Engineer: The target is a HIT domain-containing protein, and the binder is a nanobody.

Target sequence: MAYDDQNIFAKILRGELPAIKVYEDDQVLAFMDIMPQADGHTLVIPKTPAVTLLDLPPEAAAYTIQIVQKIAKAMEKALNLEGIVLMQLSGAAAGQTVPHVHFHLIPTNVHQLGRHAVELGDQEKIKELAEKIKAAL

Starting nanobody: EVQLVESGGGVVQPGGSLRLSCAASGSSISKYVMYWYRQAAGIERELIATIFGDDLTWYVDSVKGRFTISRDNSENTMYLQMNSLRAEDTGLYYCAAQHLRSSSTDAYWGQGTLVTVSS

Backbone model:
Amino acid sequence: MAYDDQNIFAKILRGELPAIKVYEDDQVLAFMDIMPQADGHTLVIPKTPAVTLLDLPPEAAAYTIQIVQKIAKAMEKALNLEGIVLMQLSGAAAGQTVPHVHFHLIPTNVHQLGRHAVELGDQEKIKELAEKIKAAL
Amino acid sequence: EVQLVESGGGVVQPGGSLRLSCAASGSSISKYVMYWYRQAAGIERELIATIFGDDLTWYVDSVKGRFTISRDNSENTMYLQMNSLRAEDTGLYYCAAQHLRSSSTDAYWGQGTLVTVSS
């Protein structure tokens, strides 16, 4: 699949769009979803341009999942979570919207997914949750 | 699908101010990332400001501190307040919108509004 760098996550990576960041290194960025399906909904993206997990080079995939784990542990501690959904959707047919590979960490029950995320969340609350997650890293 | 119409352009002296408006119809601007671009004669369009969510903003260095992007969801309108205008700010100003939750990267564009900064 051809990667189109005009997607909103590519713009965040270039600094053309702001994000509420919780973690960043040379290979990966983690930031808060502004239309969260649950409080604490966090996105983890590799900086490598790839549309889906299927396009992501194995080395980048292997490193990215380690950061996903790191963030999920911080979320669990910071927010006293009983469960977290990890989700990556490959392709529009599976429900992928932004064509840059991203991993969702959503503190919710799997049976609640897909019914909530059509509105902007409360940005002050999202920023507060981001600070709690960062502090638990 | 969103339709965008810019207004507020005009002729102003250096050091002056203008406020541009981007009125949207057909869809709520809350579903979009909103952008301001400008285009000087013979140059490609330059992204100058973005607004993401209610108050997450970005500015290109050349306008930082002088321009302020904002939005009013109840009026379905985005604004660009331009202060301390300089001759190099002359150009066509376009608003654009990109859907937050679309697999298409296509943007919706207004027609542009002309800003001329001259003595």

Where is the site?

Analyst: It spans the target's N-terminal region, including I8, K11 and L17, loops around I34 and T97, and a helix bearing Q123 and K127. Numbering runs sequentially along each chain, without an antibody scheme. All structures and binding effects here are computed, not measured.

Engineer: With the starting nanobody as the parent sequence, what does D55G/S103R do?

Analyst: Predicted affinity falls sharply. In the parent sequence, D55 forms a salt bridge with target K127 and a hydrogen bond with target Q123, while S103 pairs backbones with target T97. Glycine cannot make that bridge, but the design has no reliable pose to show which mutation matters.

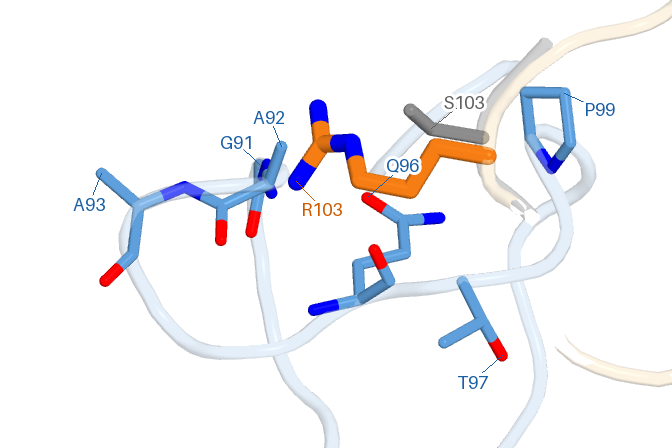
S103R, overlaid on the earlier pose near target A92, Q96 and T97, with the old side chain gray, the new orange and target residues blue. Throughout, dashed lines are the polar contacts of just the one model drawn; the discussion ignores those that don't recur across predictions.

Engineer: What about L100F/T105K in CDR3?

Analyst: This design is less likely to bind, by the model. F100 keeps leucine's contact with target M35 and adds I8 and I34. However, K105 loses threonine's hydrogen bond to target D4 and its packing against D4, Q6 and N7. That loss, with some packing lost elsewhere, may outweigh the ring's gains.

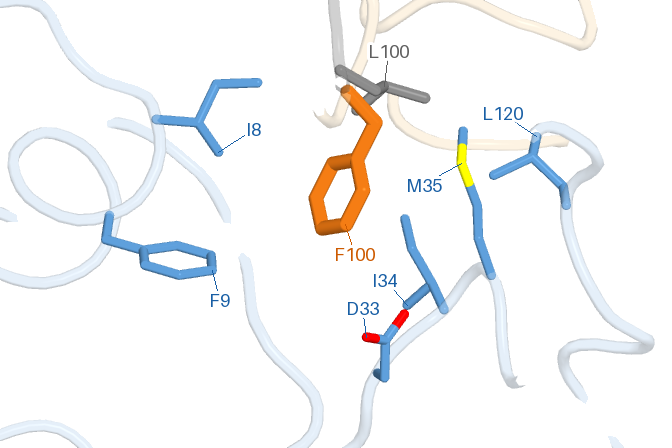
L100F beside target I8, I34 and M35.

Engineer: And T50L/T105L?

Analyst: Predicted affinity drops steeply. Both threonines make hydrogen bonds, T50 to the target's E16 backbone and T105 to its D4. Leucine is bulkier and has no hydroxyl, a plausible cause, though the new pose is uncertain.

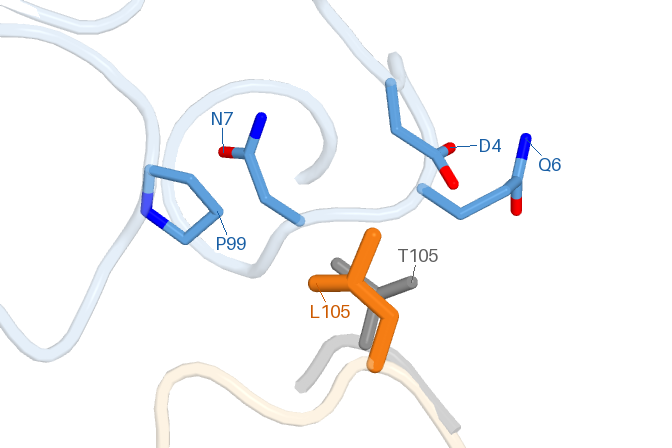
T105L beside target D4, Q6 and N7.

Engineer: How does R101K/S102P fare?

Analyst: By the model, it is far less likely to bind. Binder R101 forms a salt bridge with target D33 and bonds to the M35 backbone, while binder S102 only grazes the target. Lysine keeps the charge with fewer hydrogen-bond donors, and proline restricts the loop. With no dependable pose, either could be responsible.

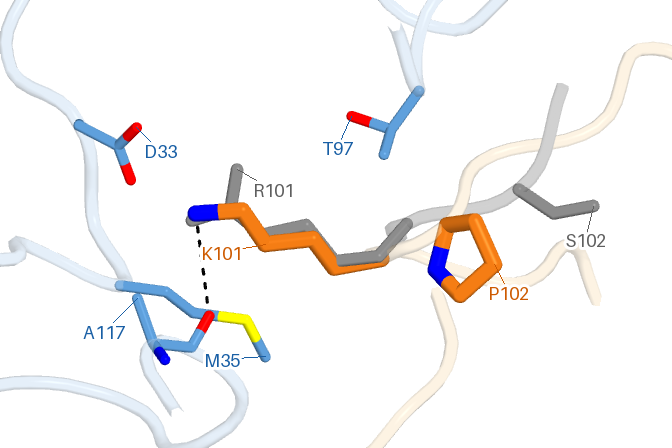
R101K/S102P near target D33, M35 and T97.

Engineer: What happens with G53L/D54N in CDR2?

Analyst: Predicted affinity falls. Both original residues only brush target L120 and Q123, and the design cannot be placed confidently, so contacts do not explain the decline.

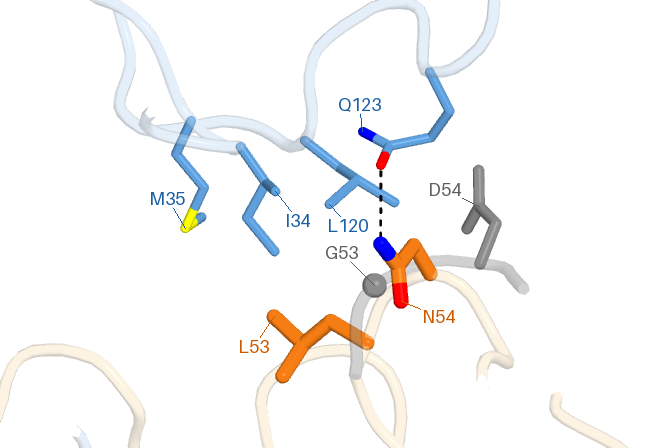
G53L/D54N near target I34, L120 and Q123.

Engineer: And L56V/Q98H?

Analyst: Binding becomes much less likely in the model, with no settled pose. Binder L56 rests on target P18 and I20, and binder Q98 hydrogen-bonds to target K11 and the Q6 backbone. Valine has less reach, and histidine may not reproduce the amide's bonding geometry.

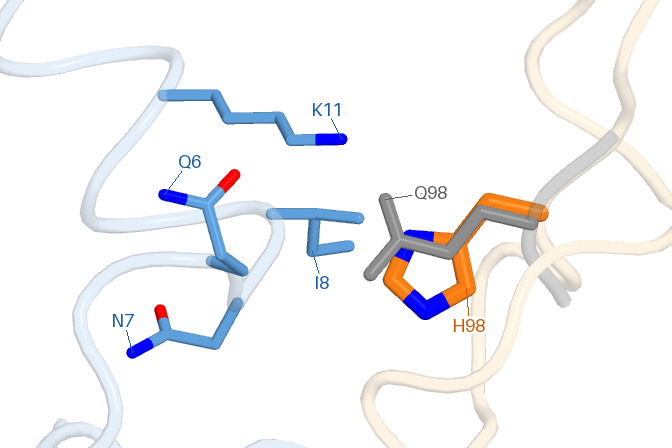
Q98H beside target Q6, I8 and K11.

Engineer: What does F52T/D55G give?

Analyst: A large fall in predicted affinity. It removes both the ring lying against target I12, P18 and I34 and the charge paired with target K127. No trustworthy pose emerges, and the two effects cannot be separated.

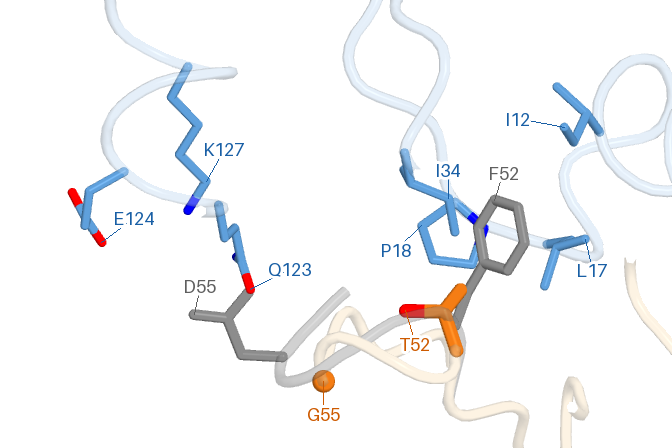
F52T/D55G near target I12, P18, I34 and K127.

Engineer: How about R101N/S103R?

Analyst: Predicted affinity is about level, so the parent sequence stays. N101 gives up the salt bridge to target D33 and touches only T97. R103 loses serine's backbone pairing but lies against target M1, A92 and T97 and hydrogen-bonds to Q96. Gains and losses may cancel.

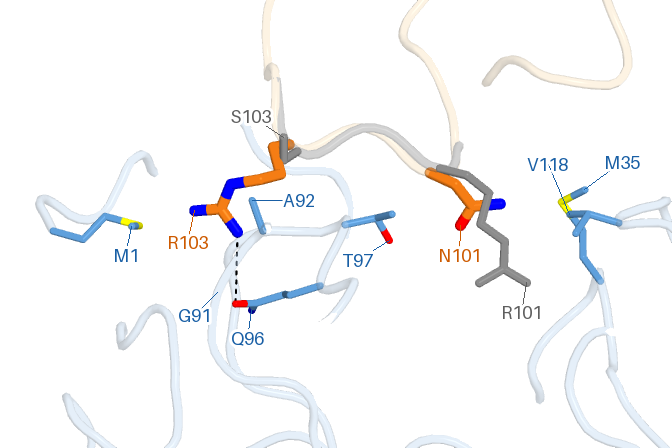
R101N/S103R near target M35, A92, Q96 and T97.

Engineer: And T57S/Q98I?

Analyst: The model makes this design far less likely to bind and leaves its placement unresolved. Binder T57 hardly meets target P18, so suspicion falls on isoleucine, whose side chain cannot hydrogen-bond to target Q6 or K11.

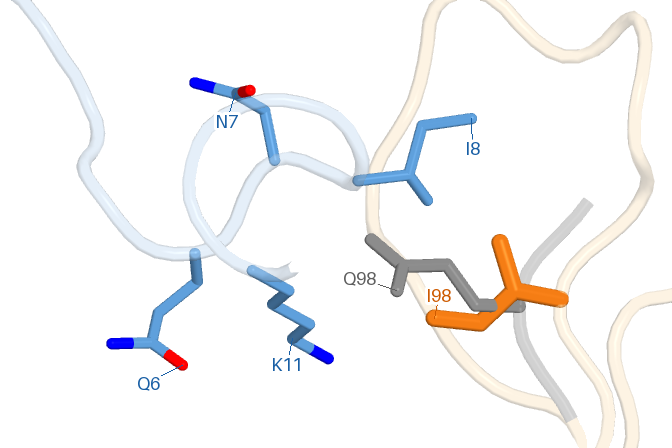
Q98I beside target Q6, I8 and K11.

Engineer: What comes of L100P/R101W?

Analyst: Predicted affinity goes down. Both original residues touch target M35, and tryptophan cannot replace arginine's salt bridge to target D33. Proline might also distort CDR3, but there is no firm pose to check.

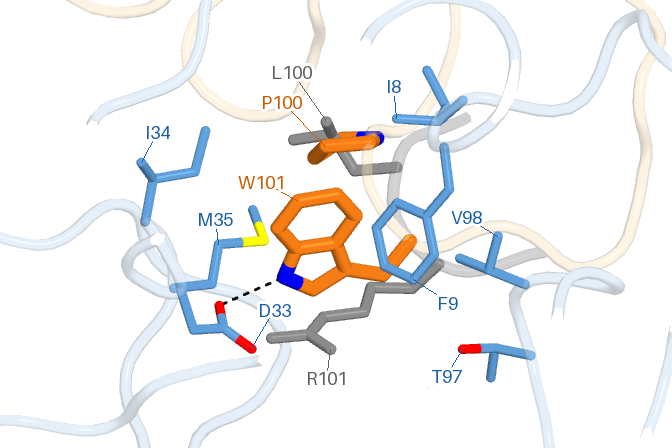
L100P/R101W near target F9, D33 and M35.

Engineer: And Y35D/T105R?

Analyst: Predicted affinity plunges, and the pose is unreliable. Binder Y35 bonds to target K11 and covers L17, a nonpolar surface that aspartate probably suits poorly. Arginine may be too long for threonine's place beside target D4, despite the complementary charge.

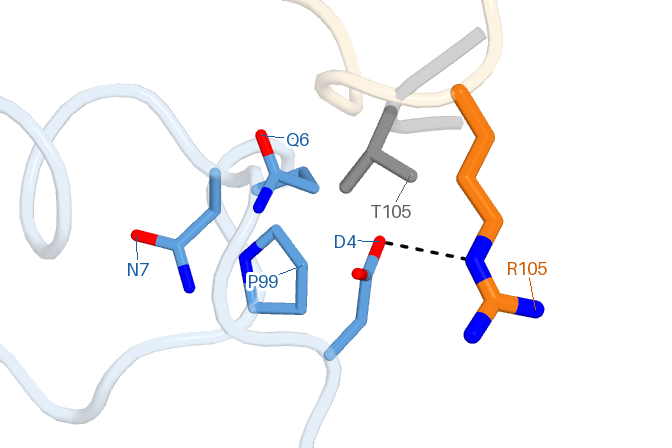
T105R beside target D4, Q6 and N7.

Engineer: What about L100Y/S103R?

Analyst: Predicted affinity rises, and this becomes the parent sequence. Y100 keeps the contact with target M35 and reaches I8. R103 trades backbone pairing with target T97 for packing on A92 and T97 and a hydrogen bond to the Q96 backbone. Together, the longer side chains seem to outweigh packing lost by binder F52 and R101.

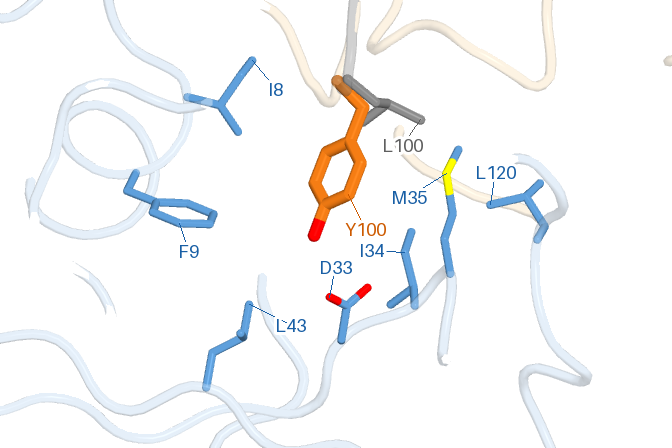
L100Y beside target I8, I34 and M35.

Engineer: On that background, what does S30G/L56W do?

Analyst: It is less likely to bind, by the model. Binder S30 had little contact to lose, and W56 meets the same target residues as leucine: P18, I20 and I34. Meanwhile, binder V33 loses target I8 and L17, and binder D55 loses its salt bridge. The bulky ring may shift the nanobody.

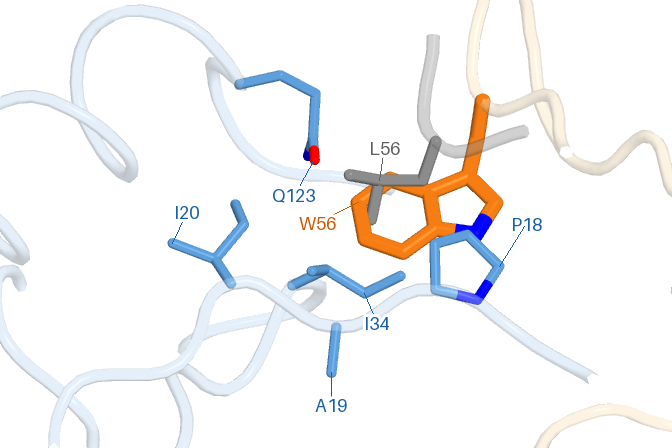
L56W beside target P18, I20 and I34.

Engineer: And D54N/D55G?

Analyst: Predicted affinity falls a long way, with no convincing pose. In the parent sequence, D54 touches target Q123 and D55 pairs with target K127. Each design containing D55G has fared badly, suggesting a cost from lost charge or added flexibility, though it never appears alone.

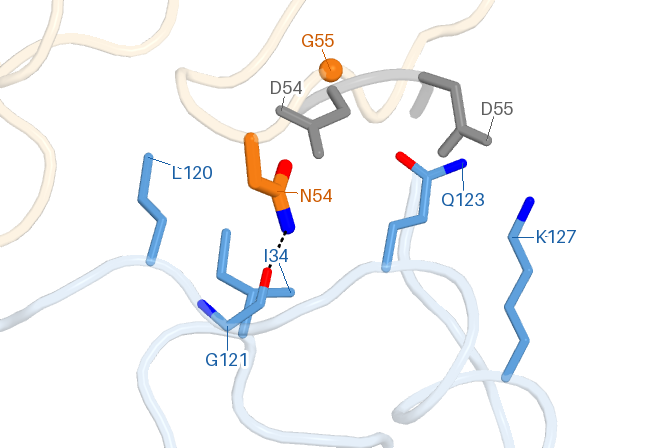
D54N/D55G near target Q123 and K127.

Engineer: How does D54N/R101Y fare?

Analyst: The model finds it more likely to bind, so both mutations join the parent sequence. Y101 replaces the salt bridge to target D33 with a hydrogen bond, bonds to the I34 backbone, and nestles against F9, M35 and V98. A ring bearing a hydroxyl plausibly suits this largely nonpolar patch with its acidic residue. Binder N54 also gains a backbone hydrogen bond to target Q123, so neither mutation earns sole credit.

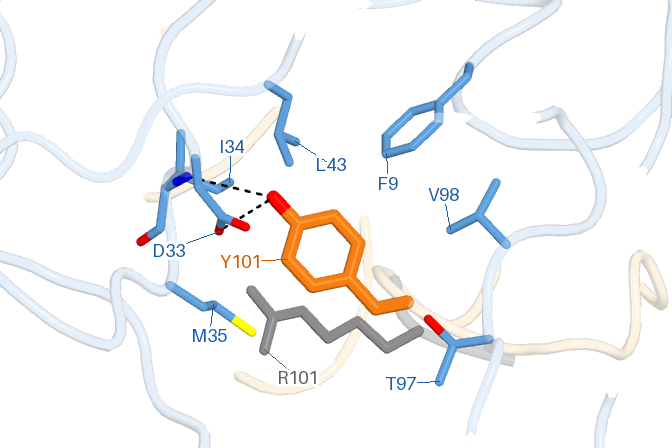
R101Y beside target F9, D33, M35 and V98.

Engineer: What about F52T/G53P?

Analyst: Predicted affinity rises, and both mutations are kept. T52 retains only target P18 of phenylalanine's partners, but P53 presses against target I34, M35 and L120, where glycine made little contact. Binder K31 gains contacts with target M35 and V118, although binder D55 loses its bond to target Q123. F52T fared badly alongside D55G, so its effect may depend on its partner: perhaps the smaller residue lets proline settle in.

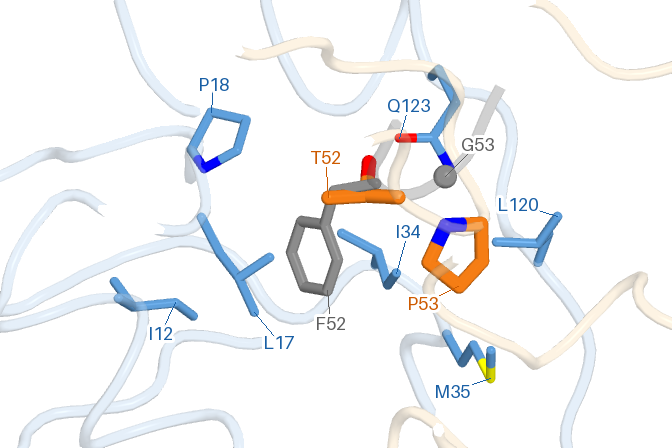
F52T/G53P near target P18, I34, M35 and L120.

Engineer: Which design is best overall?

Analyst: The one carrying F52T/G53P/D54N/L100Y/R101Y/S103R. Its predicted affinity is far above the start's, and its interface is modelled with confidence.

Final sequence: EVQLVESGGGVVQPGGSLRLSCAASGSSISKYVMYWYRQAAGIERELIATITPNDLTWYVDSVKGRFTISRDNSENTMYLQMNSLRAEDTGLYYCAAQHYYSRSTDAYWGQGTLVTVSS

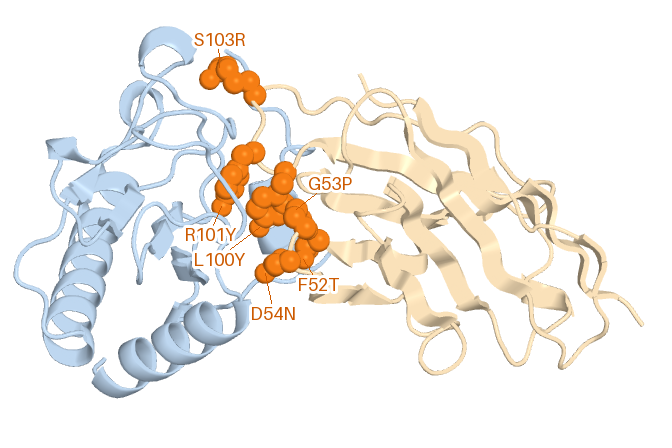
The final complex, with the target pale blue, the binder pale orange and side chains that differ from the start as orange spheres.

Engineer: What does this target want from a binder?

Analyst: In CDR3, the predictions favor tyrosine at 100 against target I8 and I34, tyrosine at 101 against target F9, D33 and M35, and arginine at 103 reaching target Q96. They also favor keeping the binder's polar anchors: Y35 and Q98 for target K11, and T105 for target D4. In CDR2, they favor compact T52 and P53 together, N54 beside target Q123, and T50 and L56 along target L17 and P18.

They disfavor designs that replace those anchors, put glycine at binder position 55 or tryptophan at 56, or add proline at 100 or 102. Because the mutations come in pairs, each single-position preference remains an inference.